# Reading the interface of a minibinder against Spore-associated protein A

The starting design is a 93-residue minibinder that lays its strands and loops across the strands of its target, Spore-associated protein A from Streptosporangiales. All structures and outcomes here are computed by a structure prediction model, not measured, and real binding may differ.

Target sequence: MSVLKKTLAAGAMTVAATAGVVTISTAAYAEAYCGSGYGVVASAPVQNQYGDTWGRVYLTYNSSTGKNCVTTVKSAFVGTASFTSAQLMIQNGNSYYDQGYYVQYAGPLYGSAAGKCVMYWGSVTNPSNTIGAGGGRMSWGNCG

Starting binder sequence: MKKKTLRMTVEDDEIVVDIALDDDEVTVRARAGDYRITRTAPAGVNFRQPILDDDGDPLAILMIAPDGNRLHAKLRGIDGEVEEVTLDRDDDD

This is the structural model for those sequences.
């Protein structure tokens, strides 16, 4: 099975050195994966059973389109293919997932979610496939 | 091919989860009432899947994750009931 590789495709990002720079950088990374008009409405660390954080899963929303978008962004094993997954479930709607041996991220996954609750989940497994990390929300939320 | 079945009854709804491992590919088929899900994943599989009733409310959460050279599958019902199995990966690759 060929390994599908995903690399951050966002262009250059200019970051101002201010008290709010870290917050802007986090939001800019999530929006870089989902596109213009998407803002972060929830996120969670992707953590293994030992408390190590291997990435972050983001739930974003675009009020102009009524769509949620989910991405899972690796922070460990970046540049080395490892199992990475993202999942978006829309209440009374479709469920989406993206999984593979990815170098940087899984997703983006888009779904029409205006007025509907969603679940989202992200995972990263180490390159030897022996330890898994996960995070997100497996209950209905973000119902706007 | 290795196969395991998790079975649980939550609030009078029977949940059945069939897990098959063939050449380092995992196939999960789950059902409860009219709810159906099938997922296939390669080695390193790691996910959670809510199992829903006919009204779209969660009955249980299925977790599949690596555990060393094995895969661990856990089904937790909303009532707190837990069923678990492991699947040994094929050692001949």
């Amino acid at each position: 099975m060929s390994v599908l590789k995903k690399t951050l495709a966002a262009g250059a990002m200019t970051v101002a050195a201010t008290a709010g720079v870290v917050t802007i950088s986090t939001a800019a990374y999530a929006e870089a994966y989902c596109g213009s008009g998407y803002g972060v409405v929830a996120s969670a660390p992707v953590q293994n059973q030992y408390g190590d954080t291997w990435g972050r899963v983001y739930l974003t929303y675009n009020s102009s389109t009524g769509k949620n978008c989910v991405t899972t962004v690796k922070s460990a094993f970046v540049g080395t293919a490892s199992f990475t997954s993202a999942q978006l479930m829309i209440q009374n709607g479709n469920s989406y997932y993206d999984q593979g041996y990815y170098v940087q991220y899984a997703g983006p996954l888009y779904g029409s979610a205006a007025g509907k609750c969603v679940m989202y989940w992200g995972s990263v497994t180490n390159p030897s496939n022996t330890i898994g990390a996960g995070g997100g929300r497996m209950s209905w939320g973000n119902c706007g | 091919m290795k196969k395991k079945t998790l079975r649980m009854t939550v609030e009078d709804d029977e949940i059945v989860v069939d897990i098959a491992l063939d050449d380092d590919e995992v196939t999960v088929r789950a059902r409860a009432g009219d709810y159906r899900i099938t997922r296939t994943a390669p080695a390193g599989v790691n996910f959670r899947q809510p199992i829903l009733d006919d009204d779209g409310d969660p009955l249980a959460i299925l977790m599949i994750a690596p555990d060393g050279n094995r895969l661990h599958a856990k089904l937790r019902g909303i009532d707190g009931e837990v069923e678990e199995v492991t699947l040994d990966r094929d050692d001949d690759d």

On binder strand 4, Arg39 hydrogen-bonds to target Gln87 and Gln99 and lies against target Tyr97, while Pro42 meets target Phe83 and Tyr101. In the following loop, Gly44 and Asn46 both hydrogen-bond to target Thr125. On strand 5, Arg48 rests on target Trp121 and Met138, and Pro50 sits among target Met89, Met119 and Met138. Farther along, Pro58 touches target Trp140.

Each candidate is made from the best design so far, called the baseline, and compared with it. Residues belong to the binder unless marked as the target's.

## The loops on either side of strand 5

How does Ile37Leu + Asn46Ala + Gln49Glu + Arg70Lys compare with the starting design?

Prediction: It scores far below, and the model cannot place it reliably. Alanine lacks the amide with which Asn46 bonds to target Thr125 and Ala133. That is a plausible cost, since the other three positions had little or no contact, but the mutations are not tested separately.

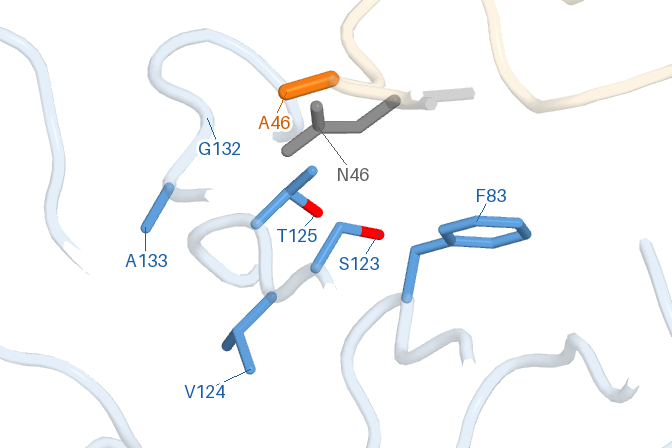
Asn46Ala near target Phe83, Ser123 and Thr125, with the old side chain gray, the new one orange and target residues blue. These views use one predicted model apiece and draw its polar contacts as dashes; the text goes by what most predictions agree on, which may be fewer bonds.

What follows from Pro42Thr + Gly44Thr + Val45Tyr + Asn46His?

Prediction: Predicted binding is greatly reduced, and the starting design remains the baseline. This stretch lay against target Phe83 and Thr125, and the complex is now uncertain. Replacing a rigid proline and a flexible glycine while adding two aromatic rings may reshape the loop.

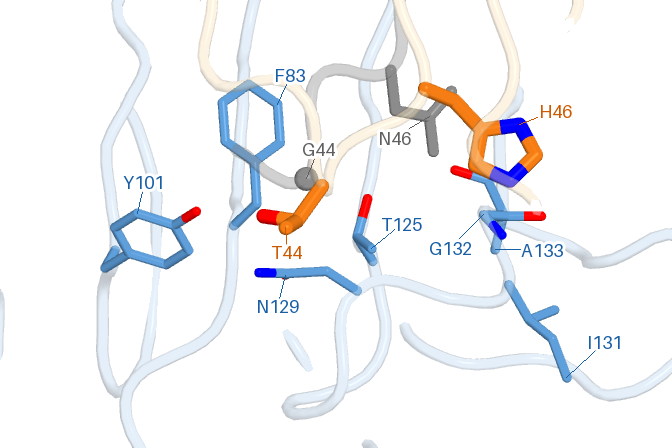
Asn46His and Gly44Thr beside target Phe83, Thr125 and Ala133.

Where does Gly44Ala + Pro58Ala land?

Prediction: It comes out ahead and becomes the baseline. Ala44 exchanges the bond to target Thr125 for packing against target Thr130 and Ile131 and a backbone-to-backbone hydrogen bond with target Gly132. Ala58 still touches target Trp140, while nearby Asp55 and Gly56 gain backbone bonds to target Asn92. Both loops seem better seated, and either mutation could be responsible.

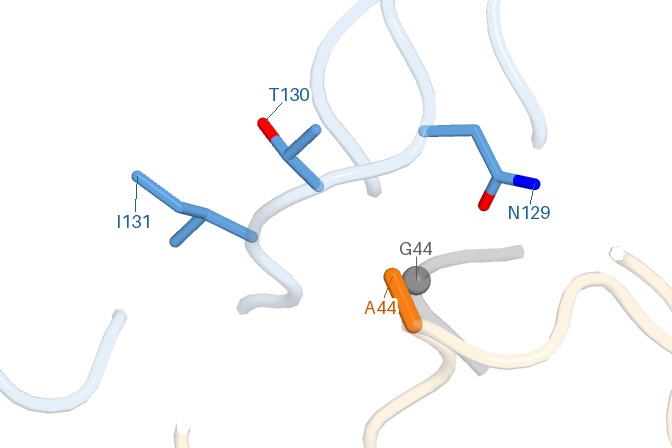
Gly44Ala with target Asn129, Thr130 and Ile131.

## Strand 5 and its neighbors

What does Ala44Asn + Pro50Phe do?

Prediction: It gives a much poorer predicted binder, with no dependable placement. Ala44 sat close to a target loop, and Pro50 among three target methionines. Either site may lack room for a larger side chain.

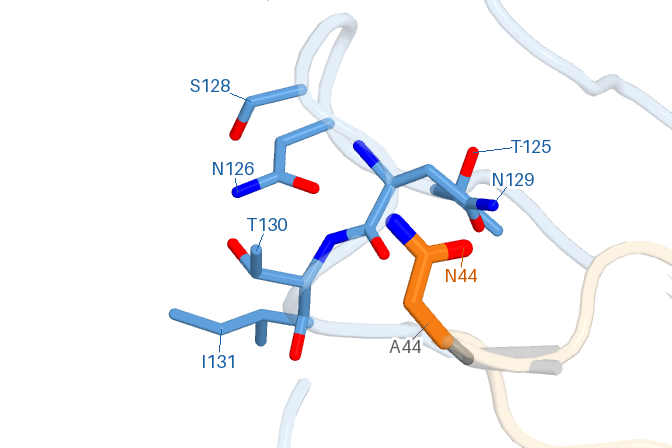
Ala44Asn beside target Thr125, Asn129, Thr130 and Ile131.

How does Arg39Ile + Arg48Asn fare?

Prediction: It falls far behind, and no clear complex emerges. Arginine offers a long hydrocarbon stem as well as a polar tip. Isoleucine cannot reproduce the side-chain bond to target Gln99, and asparagine is probably too short and polar to cover target Trp121 and Met138.

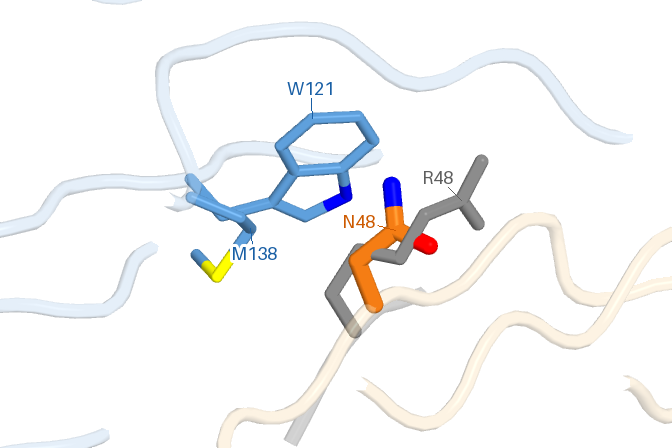
Arg48Asn with target Trp121 and Met138.

What is the effect of Phe47Ile + Arg48Ile?

Prediction: Predicted binding is about unchanged, so the baseline stays. Position 47 loses only marginal contact. Ile48 keeps the backbone bond to target Gln87 and covers target Trp121, Met138 and now Met89, suggesting that nonpolar bulk can serve here. The binder shifts, gaining some contacts but losing others, including the bond from Ala44 to target Gly132.

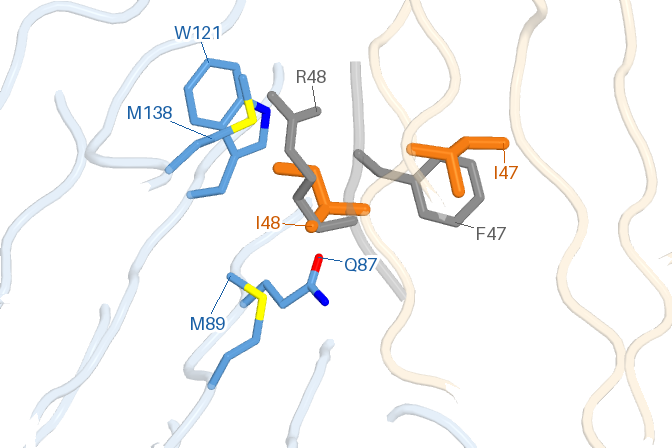
Arg48Ile and Phe47Ile near target Gln87, Met89, Trp121 and Met138.

## Loop contacts and interface prolines

How does the model respond to Val45Tyr + Asn46Tyr?

Prediction: The candidate scores far below the baseline. Tyr45 retains contact with target Phe83 and adds a hydrogen bond to target Ser85. Tyr46 gains a backbone bond to target Trp121 but leaves target Gly134. These contacts do not explain so large a drop.

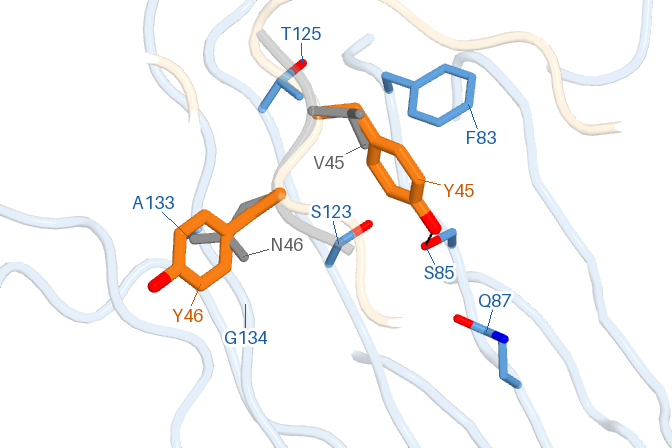
Asn46Tyr and Val45Tyr among target Phe83, Ser85, Ser123 and Ala133.

What comes of Ala58Leu + Pro66Lys?

Prediction: Predicted binding is reduced. Although larger than alanine, Leu58 only grazes target Trp140, and position 66 on strand 6 stays peripheral. Asp55 and Gly56 lose their bonds to target Asn92, which suggests that their loop is displaced.

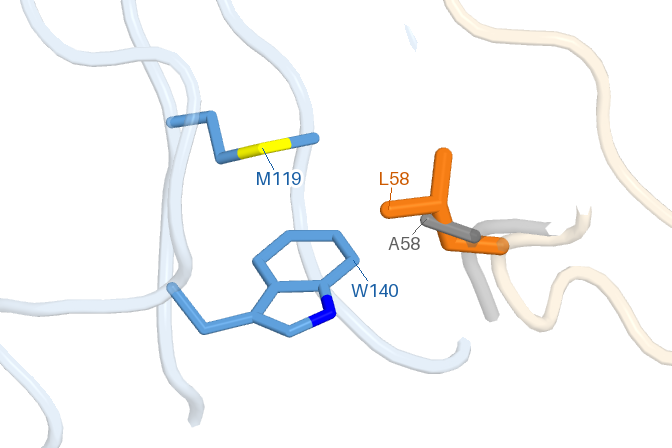
Ala58Leu beside target Met119 and Trp140.

Where does Pro42Glu + Pro50Asp stand?

Prediction: It ends up far behind, with its position on the target unresolved. Pro42 lay against target Phe83 and Asn129, and Pro50 against the target's methionines. Burying carboxylates on such largely nonpolar surfaces is probably costly, and losing two prolines may loosen the backbone.

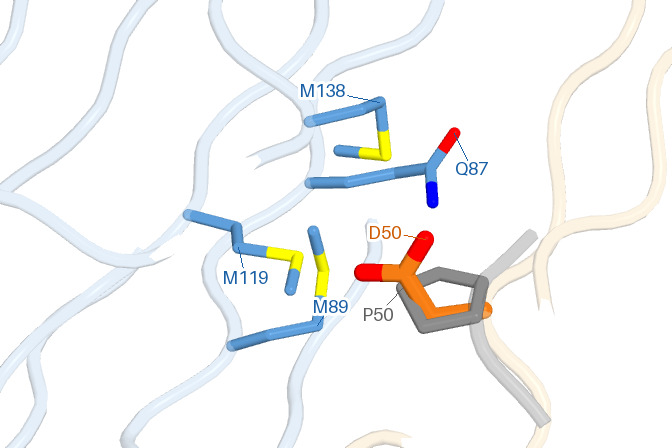
Pro50Asp facing target Met89, Met119 and Met138.

What happens with Met8Leu + Arg39Pro + Ala41Val + Asn46Ile?

Prediction: It scores above the baseline, and all four mutations carry forward. Ile46 lies along target Gly132, Ala133 and Gly134, as asparagine did, and adds a backbone bond to target Trp121. Val41 keeps the contact with target Phe83, Leu8 stays off the interface, and Pro39 gives up arginine's contacts with target Gln87, Tyr97 and Gln99. A net gain does not show that each mutation helps.

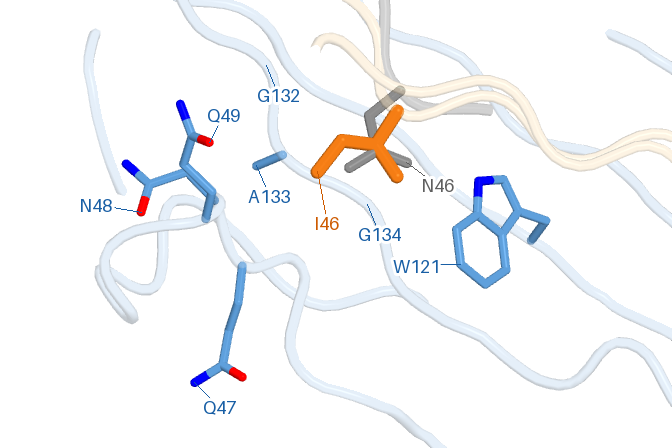
Asn46Ile with target Trp121, Gly132, Ala133 and Gly134.

## Position 46 and the target's methionine patch

How does Ile46Ser + Ile61Asp compare?

Prediction: It is a far poorer predicted binder, and the model finds no convincing fit. Serine offers less packing surface at 46. On strand 6, aspartate puts a charge where Ile61 touched target Met119 and Met138. Either loss of nonpolar contact could matter.

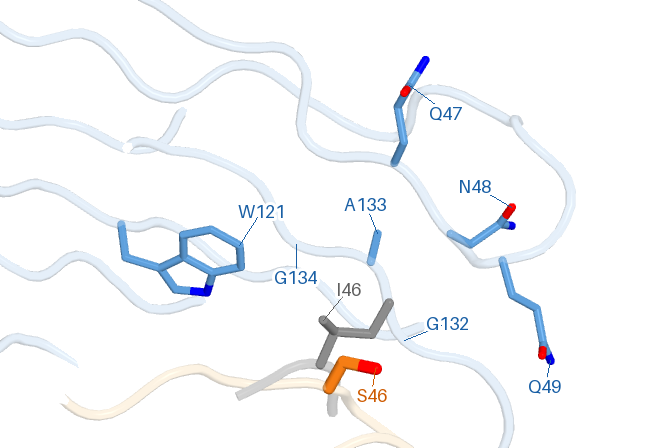
Ile46Ser near target Trp121, Gly132 and Ala133.

What is expected of Pro50Ala + Gly56Gln?

Prediction: Modelled binding is sharply reduced. Ala50 reaches only target Met89 of the three methionines. Gln56 touches target Asn92 but lacks glycine's backbone bond to it. The bonds from Asp55 to target Asn92 and from Asp57 to target Trp140 also disappear, so both strand and loop appear to suffer.

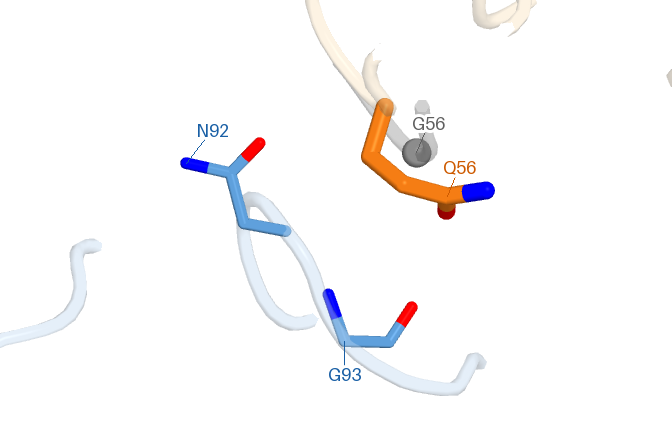
Gly56Gln beside target Asn92 and Gly93.

How does Ala44Gly + Ile46Asp + Phe47Leu + Ala58Lys perform?

Prediction: It scores far below the baseline and yields no trustworthy complex. Position 44 loses the methyl group near target Thr130 and Ile131, while charges arrive beside target Ala133 and Trp140. Phe47 had no stable contact. The individual costs cannot be separated.

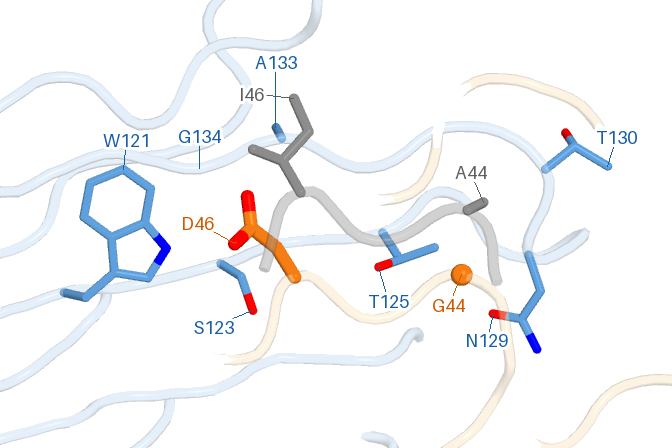
Ile46Asp and Ala44Gly with target Trp121, Thr130 and Ala133.

What about Val41Ala + Val45Ala + Ile46Ala + Ile78Glu?

Prediction: This candidate comes out far behind, its placement uncertain. Both valines touched target Phe83, so trimming them along with Ile46 probably removes much of this region's packing. Ile78 lay outside the interface, though glutamate there could affect the fold.

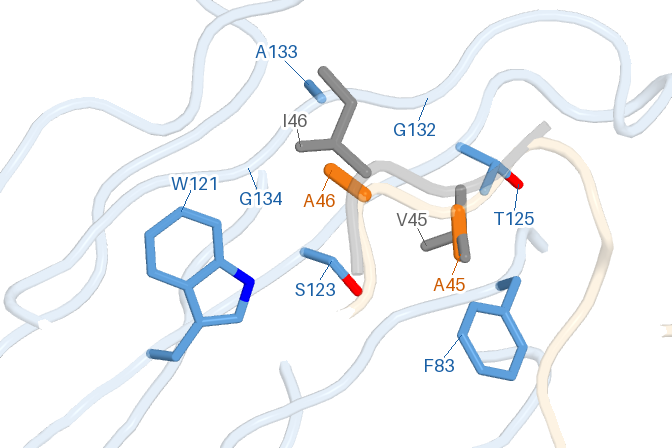
Ile46Ala and Val45Ala near target Phe83, Trp121 and Thr125.

## Around the target's aromatic residues

What does Val45Glu + Arg48Ala bring?

Prediction: Predicted binding drops steeply, and the model settles on no reliable arrangement. Glutamate brings charge to a position beside target Phe83. Alanine at 48 probably cannot span target Trp121 and Met138 as arginine does, or as isoleucine did earlier.

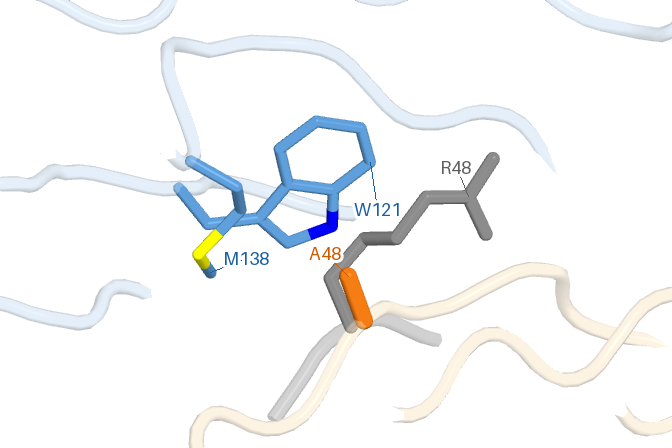
Arg48Ala opposite target Trp121 and Met138.

How does Ile46Val + Asp57Glu turn out?

Prediction: It scores far below the baseline. Val46 keeps the same partners as isoleucine. Glu57 still bonds to target Gln91 but trades target Trp140 for target Asn92, and Val41 loses contact with target Phe83. Exact side-chain length may matter, although these modest changes hardly account for the size of the drop.

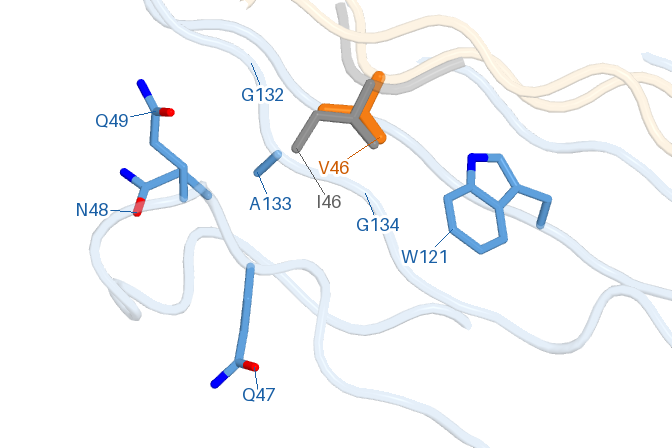
Ile46Val with target Trp121, Gly132, Ala133 and Gly134.

What results from Arg48Ile + Asp57Thr?

Prediction: The result is a much poorer predicted binder, without a credible position on the target. Threonine may be unable to replace the bonds from Asp57 to target Gln91 and Trp140. Ile48 was tolerated earlier, but alongside Phe47Ile and on another baseline, so it may also contribute.

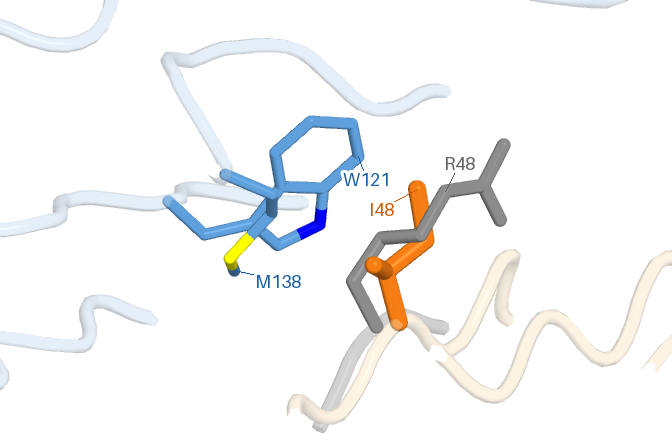
Arg48Ile beside target Trp121 and Met138.

Where does Pro39Arg + Asp90Ser place?

Prediction: It comes out far ahead and becomes the baseline. Arg39 again lies against target Tyr97 and hydrogen-bonds to target Gln99, while Val45 loses contact with target Thr125. Position 90 has no stable contact before or after. Arginine's fit beside an aromatic ring and an amide is a plausible explanation, though neither mutation is tested alone.

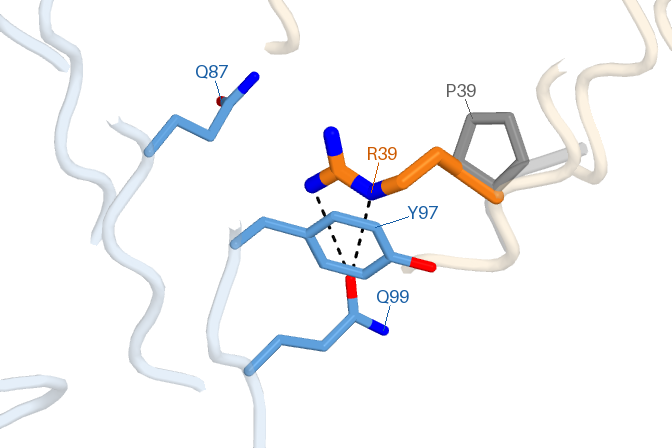
Pro39Arg with target Gln87, Tyr97 and Gln99.

## What this target wants from a binder

That candidate is the best overall, scoring far above the start with a confidently predicted interface. It carries Met8Leu + Ala41Val + Gly44Ala + Asn46Ile + Pro58Ala + Asp90Ser.

Final binder sequence: MKKKTLRLTVEDDEIVVDIALDDDEVTVRARAGDYRITRTVPAAVIFRQPILDDDGDALAILMIAPDGNRLHAKLRGIDGEVEEVTLDRSDDD

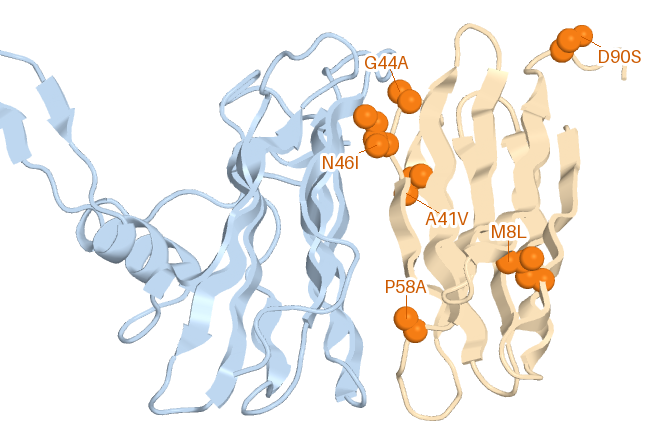
The final complex, with the target pale blue, the binder pale orange and side chains that differ from the start as orange spheres.

Since every candidate combines mutations, preferences at single positions are inferences. On strand 4 and the following loop, the predictions favor arginine at 39 for target Tyr97 and Gln99, and compact nonpolar residues at 41, 42 and 45 around target Phe83. Alanine at 44 and isoleucine at 46 combine close packing with backbone bonds to target Gly132 and Trp121, respectively.

Over target Trp121 and the methionine patch, they favor a substantial hydrocarbon stem at 48, with arginine the safest choice, plus proline at 50 and isoleucine at 61. Near target Gln91, Asn92 and Trp140, they favor the short side chains and hydrogen bonds of the loop formed by Asp55, Gly56, Asp57 and Ala58.

The predictions disfavor combinations that put acidic residues at 42, 45, 46, 50 or 61, place aromatic rings at 45, 46 or 50, trim 45, 46, 48 or 50 to alanine, or lengthen the side chains at 56 to 58.